# Reshaping a minibinder for a bacterial DUF234 domain-containing protein

Target, a bacterial DUF234 domain-containing protein or one domain of it: MPPLGRTEDLARQWCFEHASRDTLGGVASTVRPTELPCREHRRGHELDVVVTETTSFAADRITAIGEAKSTEAPVDVPELERLEHLRGLLPAGKVGALPKLILFARSGFSAALVRLAGRRPDVELVHLGRLYGGD

Starting minibinder, 76 residues: NELTEHVKALIMAVLKTKGQGKSFKRIRFIVKKYIREEAKGSKYAKEYKELKKKVKKAKSIKQLYNILKNFLKKIQ

Backbone model:
């Protein structure tokens, strides 16, 4: 059986084609990867998912960022902490409201992360394995 | 009113996304998503449903723009 597409490609496709405004913090016009400079680490950080909304009267705004994990191990709190760090690196001129943080996993999420996300309206967990997997 | 403002915003979104080089099908899909999201809980849900039907039939950016412009004239 042929493998499914890359996890990050599935995540970006899902954002553009299926995700709600509530999940993304806006209506996705562009969903792309990017690299963010980080002066503290003297290197760029790769970011799998950057959701941008085209607005009527202002520059396009980043409404959500995300990371896609293909591992068998459940995605856990440290992955959220990394994504929070990357949100802090976004250019201030390109964000309006606080961008959503989205973790995409093929296999699942730890119980600790699920509980944390349940208390955080700015955090979304998307189980790609359930959405695109299964025969 | 709320409906008029949203239709004006849709027209601007078409123009901006065209200027960014997006394809017609992508622009139409973005417009349909905006209509769906704005219709949620709106007292203008019937008008949004009518507009969505017209947008789904557009076959070019020019037709899409004209549909939105004509709809705006009708509701003003």
């Amino acid at each position: 059986m042929p493998p499914l597409g890359r996890t990050e490609d599935l995540a970006r496709q899902w954002c553009f084609e299926h995700a709600s405004r509530d999940t993304l913090g806006g209506v996705a016009s562009t969903v792309r990867p990017t690299e963010l400079p980080c002066r503290e680490h003297r290197r760029g950080h790769e970011l799998d998912v950057v959701v941008t909304e085209t607005t009527s009267f202002a520059a396009d705004r980043i409404t959500a960022i995300g990371e896609a994990k293909s591992t068998e191990a459940p995605v856990d709190v440290p992955e959220l902490e990394r994504l929070e760090h990357l949100r802090g690196l976004l250019p201030a001129g390109k964000v309006g409201a606080l961008p959503k943080l989205i973790l995409f996993a093929r296999s699942g999420f730890s119980a600790a992360l699920v509980r944390l996300a349940g208390r955080r309206p700015d955090v979304e967990l998307v189980h790609l394995g359930r959405l695109y997997g299964g025969d | 009113n709320e409906l008029t403002e949203h239709v004006k915003a849709l027209i601007m979104a078409v123009l901006k996304t065209k200027g960014q080089g997006k394809s017609f099908k992508r622009i139409r899909f973005i417009v349909k998503k905006y209509i769906r999201e704005e219709a949620k809980g709106s007292k203008y849900a019937k008008e949004y449903k009518e507009l969505k039907k017209k947008v789904k039939k557009a076959k070019s950016i020019k037709q899409l723009y004209n549909i939105l412009k004509n709809f705006l004239k009708k509701i003003q």

The target site includes helical Phe16, Glu17 and Arg21, and the strand and loop stretches Val27 to Thr30 and Glu53 to Asp60. The binder faces it with two helices and their connecting loop. Structures and binding effects here are a model's predictions, plausible but never measured.

Each design modifies the running best, initially the starting sequence. Replaced residues are the binder's; their contact partners are the target's.

## p.Arg26Gln and p.Glu37Tyr

In helix 2, Arg26 touches Phe16 and hydrogen-bonds to Ser29's backbone, while Glu37 contacts Arg21, partly through backbone hydrogen bonds. What do glutamine and tyrosine do here?

Predicted affinity decreases. No reliable bound structure emerges, so neither replacement can be singled out.

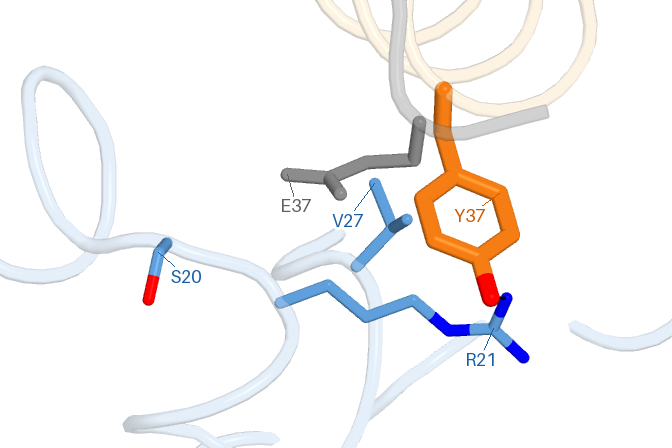
Position 37 in p.Glu37Tyr, old side chain gray and new orange, with target Ser20, Arg21 and Val27 in blue. In every panel, a dashed line is a polar contact in that particular model; the text counts only contacts that most of the models share.

## p.Ile30Thr and p.Glu37Met

Ile30, in helix 2, rests against Phe16 and Ser29. What if it becomes threonine while methionine replaces Glu37 beside Arg21?

The pair is computed to be very unfavorable, and the binder's placement is uncertain. Reduced nonpolar packing or the lost charge could contribute.

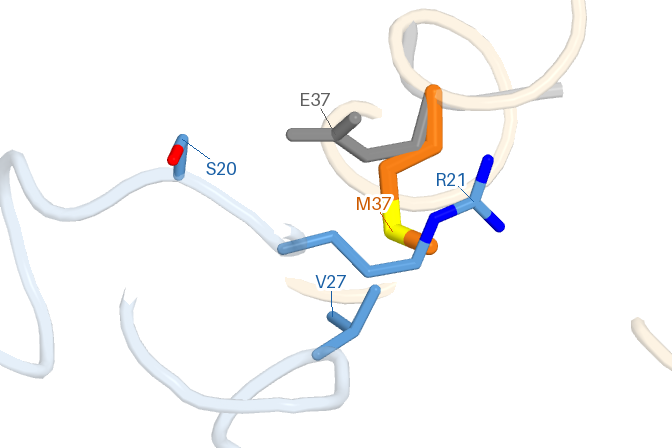
Replacement p.Glu37Met, overlaid on the earlier pose, with target Ser20, Arg21 and Val27.

## p.Lys22Tyr and p.Glu37Tyr

Loop residue Lys22 leans on Ser29, and Glu37 meets Arg21. How do two tyrosines fare?

Predicted binding is much weaker. With no dependable complex to inspect, crowding by the rings is only a guess.

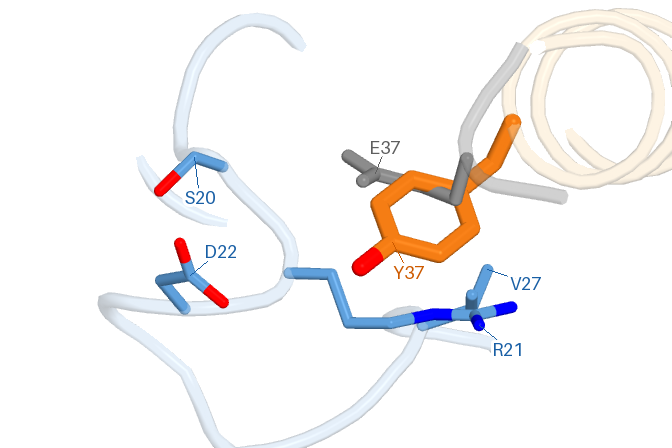
Replacement p.Glu37Tyr with target Ser20, Arg21, Asp22 and Val27.

## p.Tyr34Phe

Tyr34, in helix 2, touches Val27 and hydrogen-bonds to Glu53 and Thr54's backbone. What follows from removing its hydroxyl?

The predicted effect is strongly negative, and the binder finds no clear position. In this sequence, the hydroxyl's bonds may help hold it in place.

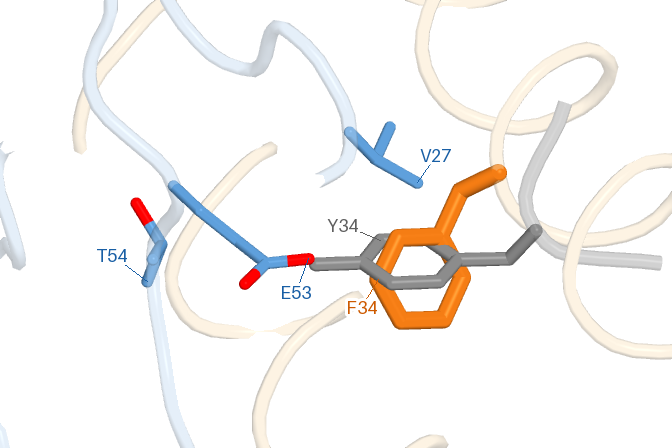
Replacement p.Tyr34Phe with target Val27, Glu53 and Thr54.

## p.Phe29Tyr and p.Lys33Leu

On helix 2, Phe29 lies against Phe16 and Glu17, while Lys33 touches Val27 and hydrogen-bonds to the backbones of Phe16 and Ala28. How do tyrosine and leucine compare?

Together they are predicted to be very harmful, leaving the contacts uncertain. Leucine's side chain cannot bond to backbone carbonyls, a plausible cause, though the added hydroxyl may also matter.

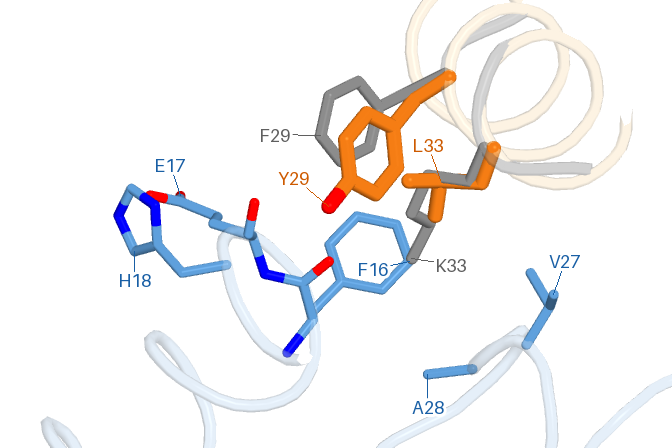
Replacements p.Phe29Tyr and p.Lys33Leu, overlaid on the earlier pose, with target Phe16, Glu17, Val27 and Ala28.

## p.Arg26Lys

Arg26 reaches both Phe16 and the Ser29 backbone. What happens with lysine, shorter but still positive?

Predicted affinity increases, and this becomes the running best. Lys26 keeps the Phe16 contact without the Ser29 bond. That bond appears dispensable, but the contacts do not explain the gain.

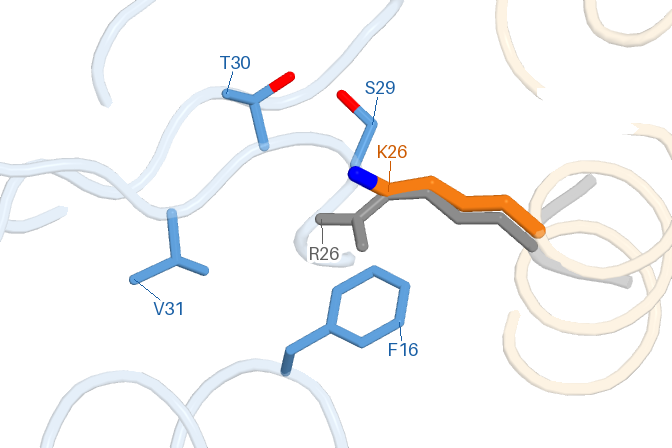
Replacement p.Arg26Lys with target Phe16, Ser29, Thr30 and Val31.

## p.Arg36Ile and p.Glu38Asn

Further along helix 2, Arg36 grazes Ala19 and Glu38 forms a salt bridge with Arg21. What if both lose their charges?

Predicted binding is far weaker, with no trustworthy arrangement. Asparagine cannot form the salt bridge, a likely but unisolated cause.

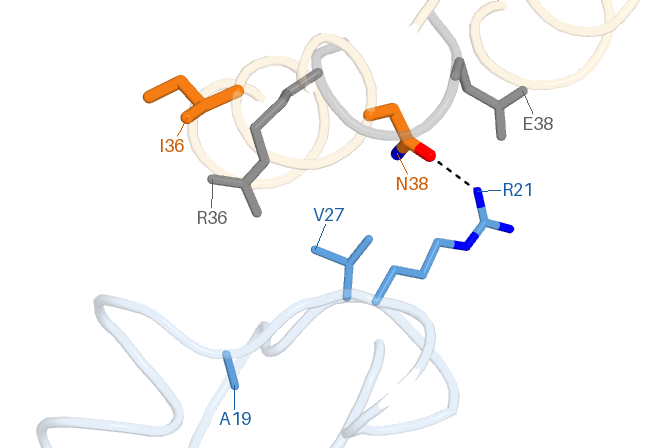
Replacements p.Arg36Ile and p.Glu38Asn with target Ala19, Arg21 and Val27.

## p.Glu38Thr

What if only Glu38, the partner of Arg21, changes to threonine?

This is computed to be highly unfavorable, and the interface is unresolved. The charge pair probably matters, although threonine also suits helices poorly.

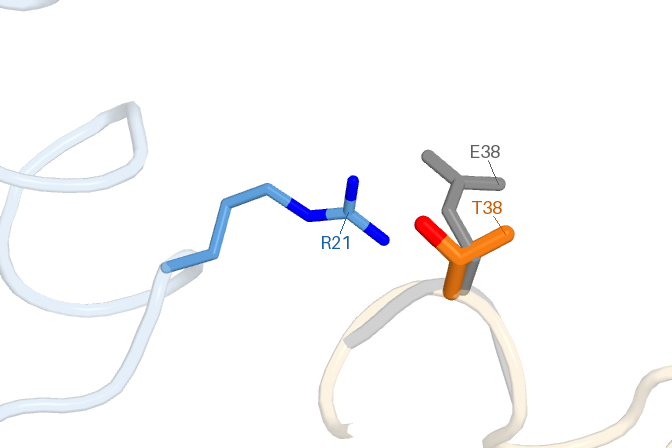
Replacement p.Glu38Thr, overlaid on the earlier pose, with target Arg21.

## p.Ile30Trp and p.Glu38Asp

Ile30 sits against Phe16 and Ser29, and Glu38 pairs with Arg21. What comes of a large ring and a shorter acid?

Predicted affinity decreases sharply, and no convincing complex forms. Tryptophan may be too bulky, or aspartate too short.

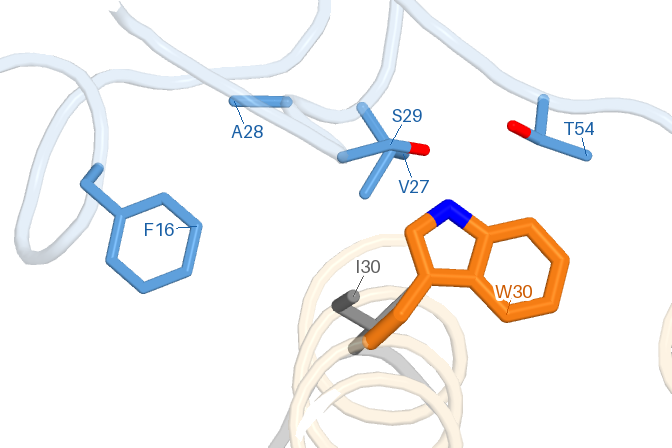
Replacement p.Ile30Trp with target Phe16, Val27, Ala28, Ser29 and Thr54.

## p.Lys33Arg

Lys33 lies on Val27 and bonds to the Phe16 and Ala28 backbones. How does arginine serve?

It is predicted to be very harmful, with the binder's position in doubt. Charge alone seems insufficient, and lysine's compact tip may fit these carbonyls better.

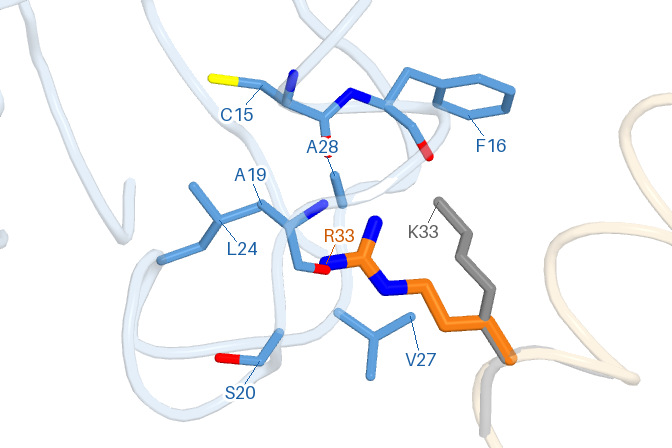
Replacement p.Lys33Arg, overlaid on the earlier pose, with target Phe16, Ala19, Val27 and Ala28.

## p.Tyr34Met and p.Glu37Tyr

Tyr34 engages Val27, Glu53 and Thr54, while Glu37 contacts Arg21 and Val27. What do methionine and tyrosine bring?

Their predicted effect is strongly negative. No reliable geometry shows which replacement is responsible.

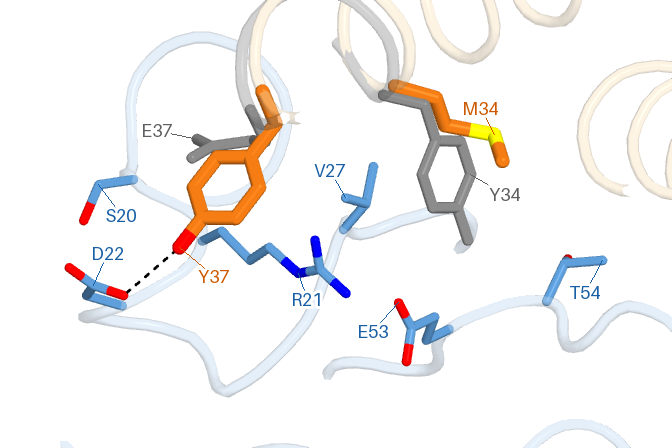
Replacements p.Tyr34Met and p.Glu37Tyr with target Arg21, Val27, Glu53 and Thr54.

## p.Ala13Leu and p.Lys26Asp

Ala13, in helix 1, has no consistent partner, and Lys26 touches Phe16. What if the first grows and the second reverses charge?

Predicted binding is stronger, and both replacements enter the running best. Leu13 reaches Thr54 and Thr55, and Asp26 still touches Phe16, though binder Lys22 loses a hydrogen bond to Thr30. Leucine's added packing could explain the gain, but neither replacement is tested alone.

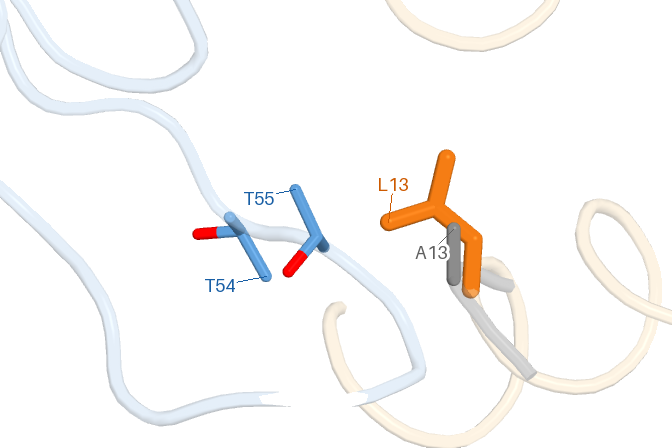
Replacement p.Ala13Leu with target Thr54 and Thr55.

## p.Phe29Thr and p.Tyr34Phe

Phe29 covers Phe16 and Glu17, and Tyr34 bonds to Glu53 and Thr54. What happens without the former's ring and the latter's hydroxyl?

Predicted affinity decreases greatly, and the binding arrangement is unclear. Packing and hydrogen bonding may both suffer.

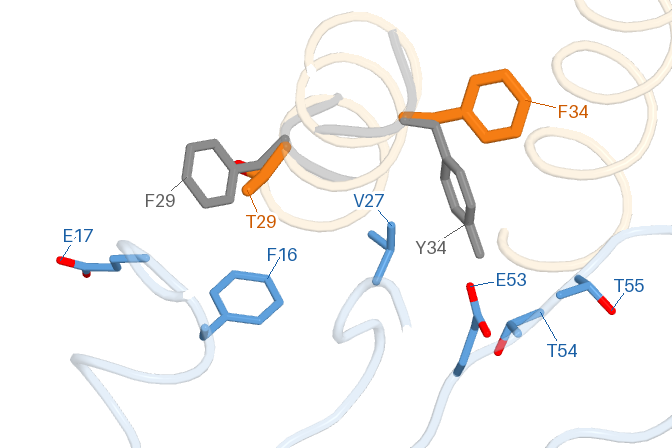
Replacements p.Phe29Thr and p.Tyr34Phe, overlaid on the earlier pose, with target Phe16, Glu17, Glu53 and Thr54.

## p.Asp26Gln and p.Tyr34Phe

Asp26 touches Phe16. What if it becomes glutamine while Tyr34 gives up the hydroxyl facing Glu53 and Thr54?

The combination is computed to be unfavorable. Gln26 has no lasting contact, and Phe34 rests on Val27 and Glu53 without hydrogen bonds. From this design alone, either loss could be responsible.

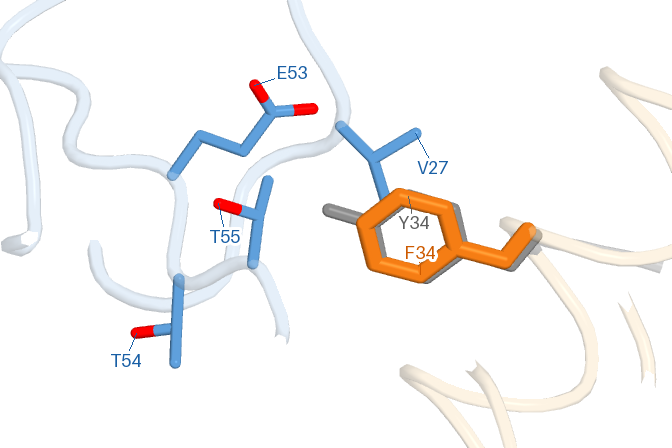
Replacement p.Tyr34Phe with target Val27, Glu53, Thr54 and Thr55.

## p.Lys33Arg and p.Tyr34Phe

Lys33 bonds to Phe16 and Ala28, and Tyr34 to Glu53 and Thr54. How do two conservative replacements combine?

Predicted binding is much weaker. Arg33 bonds to the backbones of Phe16 and Ala19, abandoning Ala28, while Phe34 retains only packing. Binder Lys22 leaves Ser29, and binder Glu37 loses a backbone bond to Arg21, suggesting that the helix shifts.

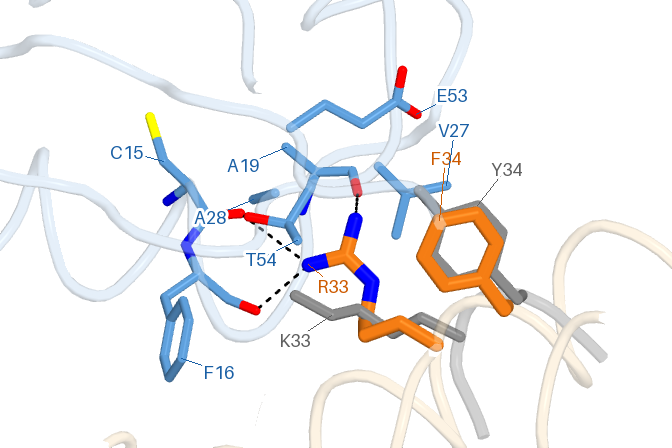
Replacements p.Lys33Arg and p.Tyr34Phe with target Phe16, Ala19, Ala28 and Glu53.

## p.Tyr34Phe and p.Arg36Lys

Tyr34 meets Val27, Glu53 and Thr54, whereas Arg36 just brushes Ala19. What do phenylalanine and lysine change?

The predicted effect is strongly negative. Phe34 loses regular contact, Lys36 skims Glu17, and binder Glu37 loses its backbone-mediated bonds with Arg21. This part of the helix probably sits differently.

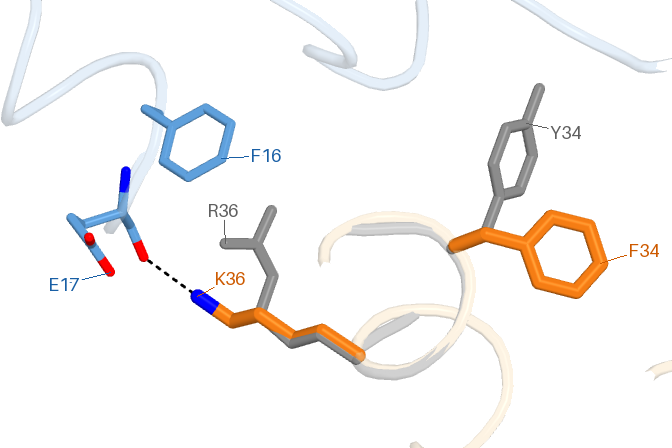
Replacements p.Tyr34Phe and p.Arg36Lys, the old binder overlaid on the new pose, with target Phe16 and Glu17.

## p.Phe29Thr

Phe29 spans Phe16 and Glu17. What does threonine do by itself?

It is predicted to be very harmful. Thr29 touches only Phe16. Binder Lys16 and Lys33 gain packing with Ser56 and Phe16 respectively, but binder Lys22 leaves Ser29, and binder Tyr34 loses its Val27 contact and Glu53 bond. The ring seems to position the wider interface.

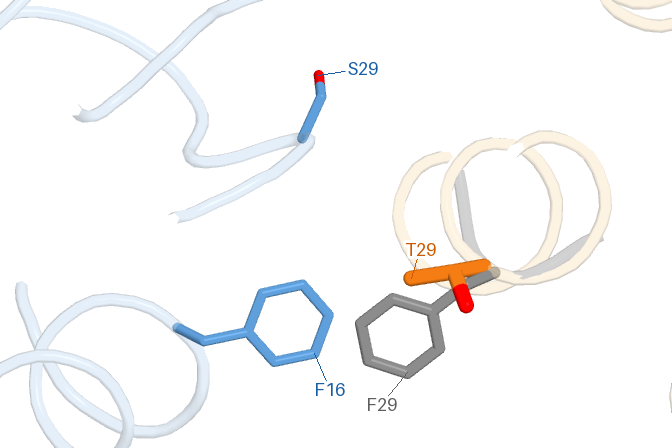
Replacement p.Phe29Thr, the old binder overlaid on the new pose, with target Phe16 and Ser29.

## p.Lys22Met and p.Tyr34Lys

Lys22 rests on Ser29, and Tyr34 contacts Val27, Thr54 and acidic Glu53. How do methionine and lysine fare?

Predicted affinity decreases. Lys34 forms a salt bridge with Glu53 and keeps the other partners, while Met22 only grazes Ser29, Thr30 and Thr54. Binder Ala9 gains a backbone bond to Ser56, but binder Leu13 leaves Thr55 and binder Glu37 loses hydrogen bonds to Arg21. These losses may outweigh the new charge pair.

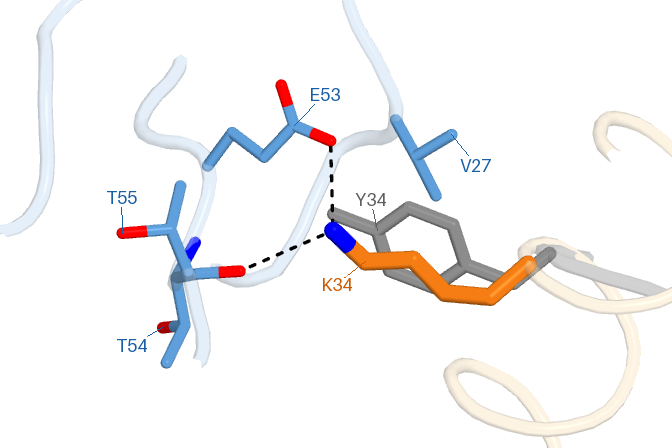
Replacement p.Tyr34Lys with target Val27, Glu53, Thr54 and Thr55.

## p.Tyr34Phe alongside Leu13 and Asp26

Tyr34 still bonds to Glu53 and Thr54. What does removing only its hydroxyl do now?

It is predicted to be essentially harmless, and the running best keeps tyrosine. Phe34 lies against Val27 and Glu53 without the bonds, which the improved binder apparently needs less than the starting one does. This points to p.Asp26Gln, p.Lys33Arg and p.Arg36Lys as the liabilities in their pairings with p.Tyr34Phe.

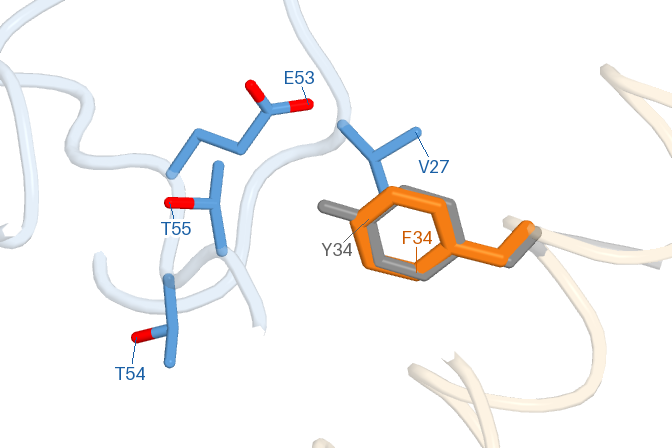
Replacement p.Tyr34Phe with target Val27, Glu53, Thr54 and Thr55.

## What the target wants

The overall best carries p.Ala13Leu and p.Arg26Asp, the latter reached through lysine, and its predicted binding is far stronger than the starting design's, with a confidently modelled interface.

Its sequence: NELTEHVKALIMLVLKTKGQGKSFKDIRFIVKKYIREEAKGSKYAKEYKELKKKVKKAKSIKQLYNILKNFLKKIQ

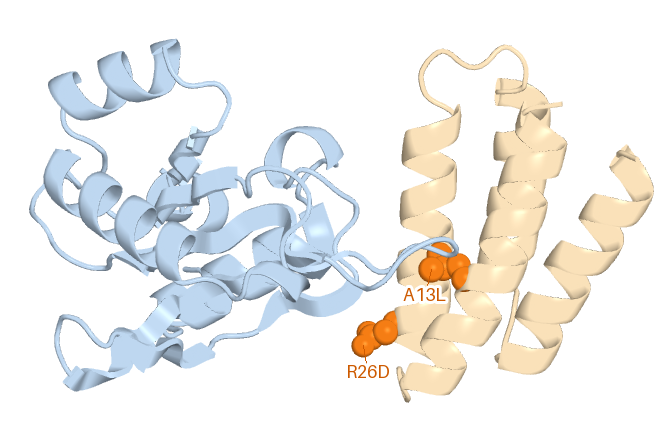
The final complex, target pale blue and binder pale orange, with side chains that differ from the start as orange spheres.

The predictions favor a binder whose helix 2 offers an aromatic Phe29 against target Phe16 and Glu17, lysine at 33 for the Phe16 and Ala28 backbones, and glutamate at 38 for Arg21. Tyrosine is the safest choice at 34, although its hydroxyl's value depends on context. Binder Lys22, Ile30 and Glu37 seem worth keeping, on the evidence of paired replacements only.

On helix 1, the favored design sets nonpolar Leu13 against target Thr54 and Thr55, while binder Lys16 and Gln20, never varied, make polar contacts with target Asp60. Binder position 26 accepts either charge beside target Phe16. The predictions argue against threonine at 29 or 38 and arginine at 33, and against assuming that a conservative replacement is safe.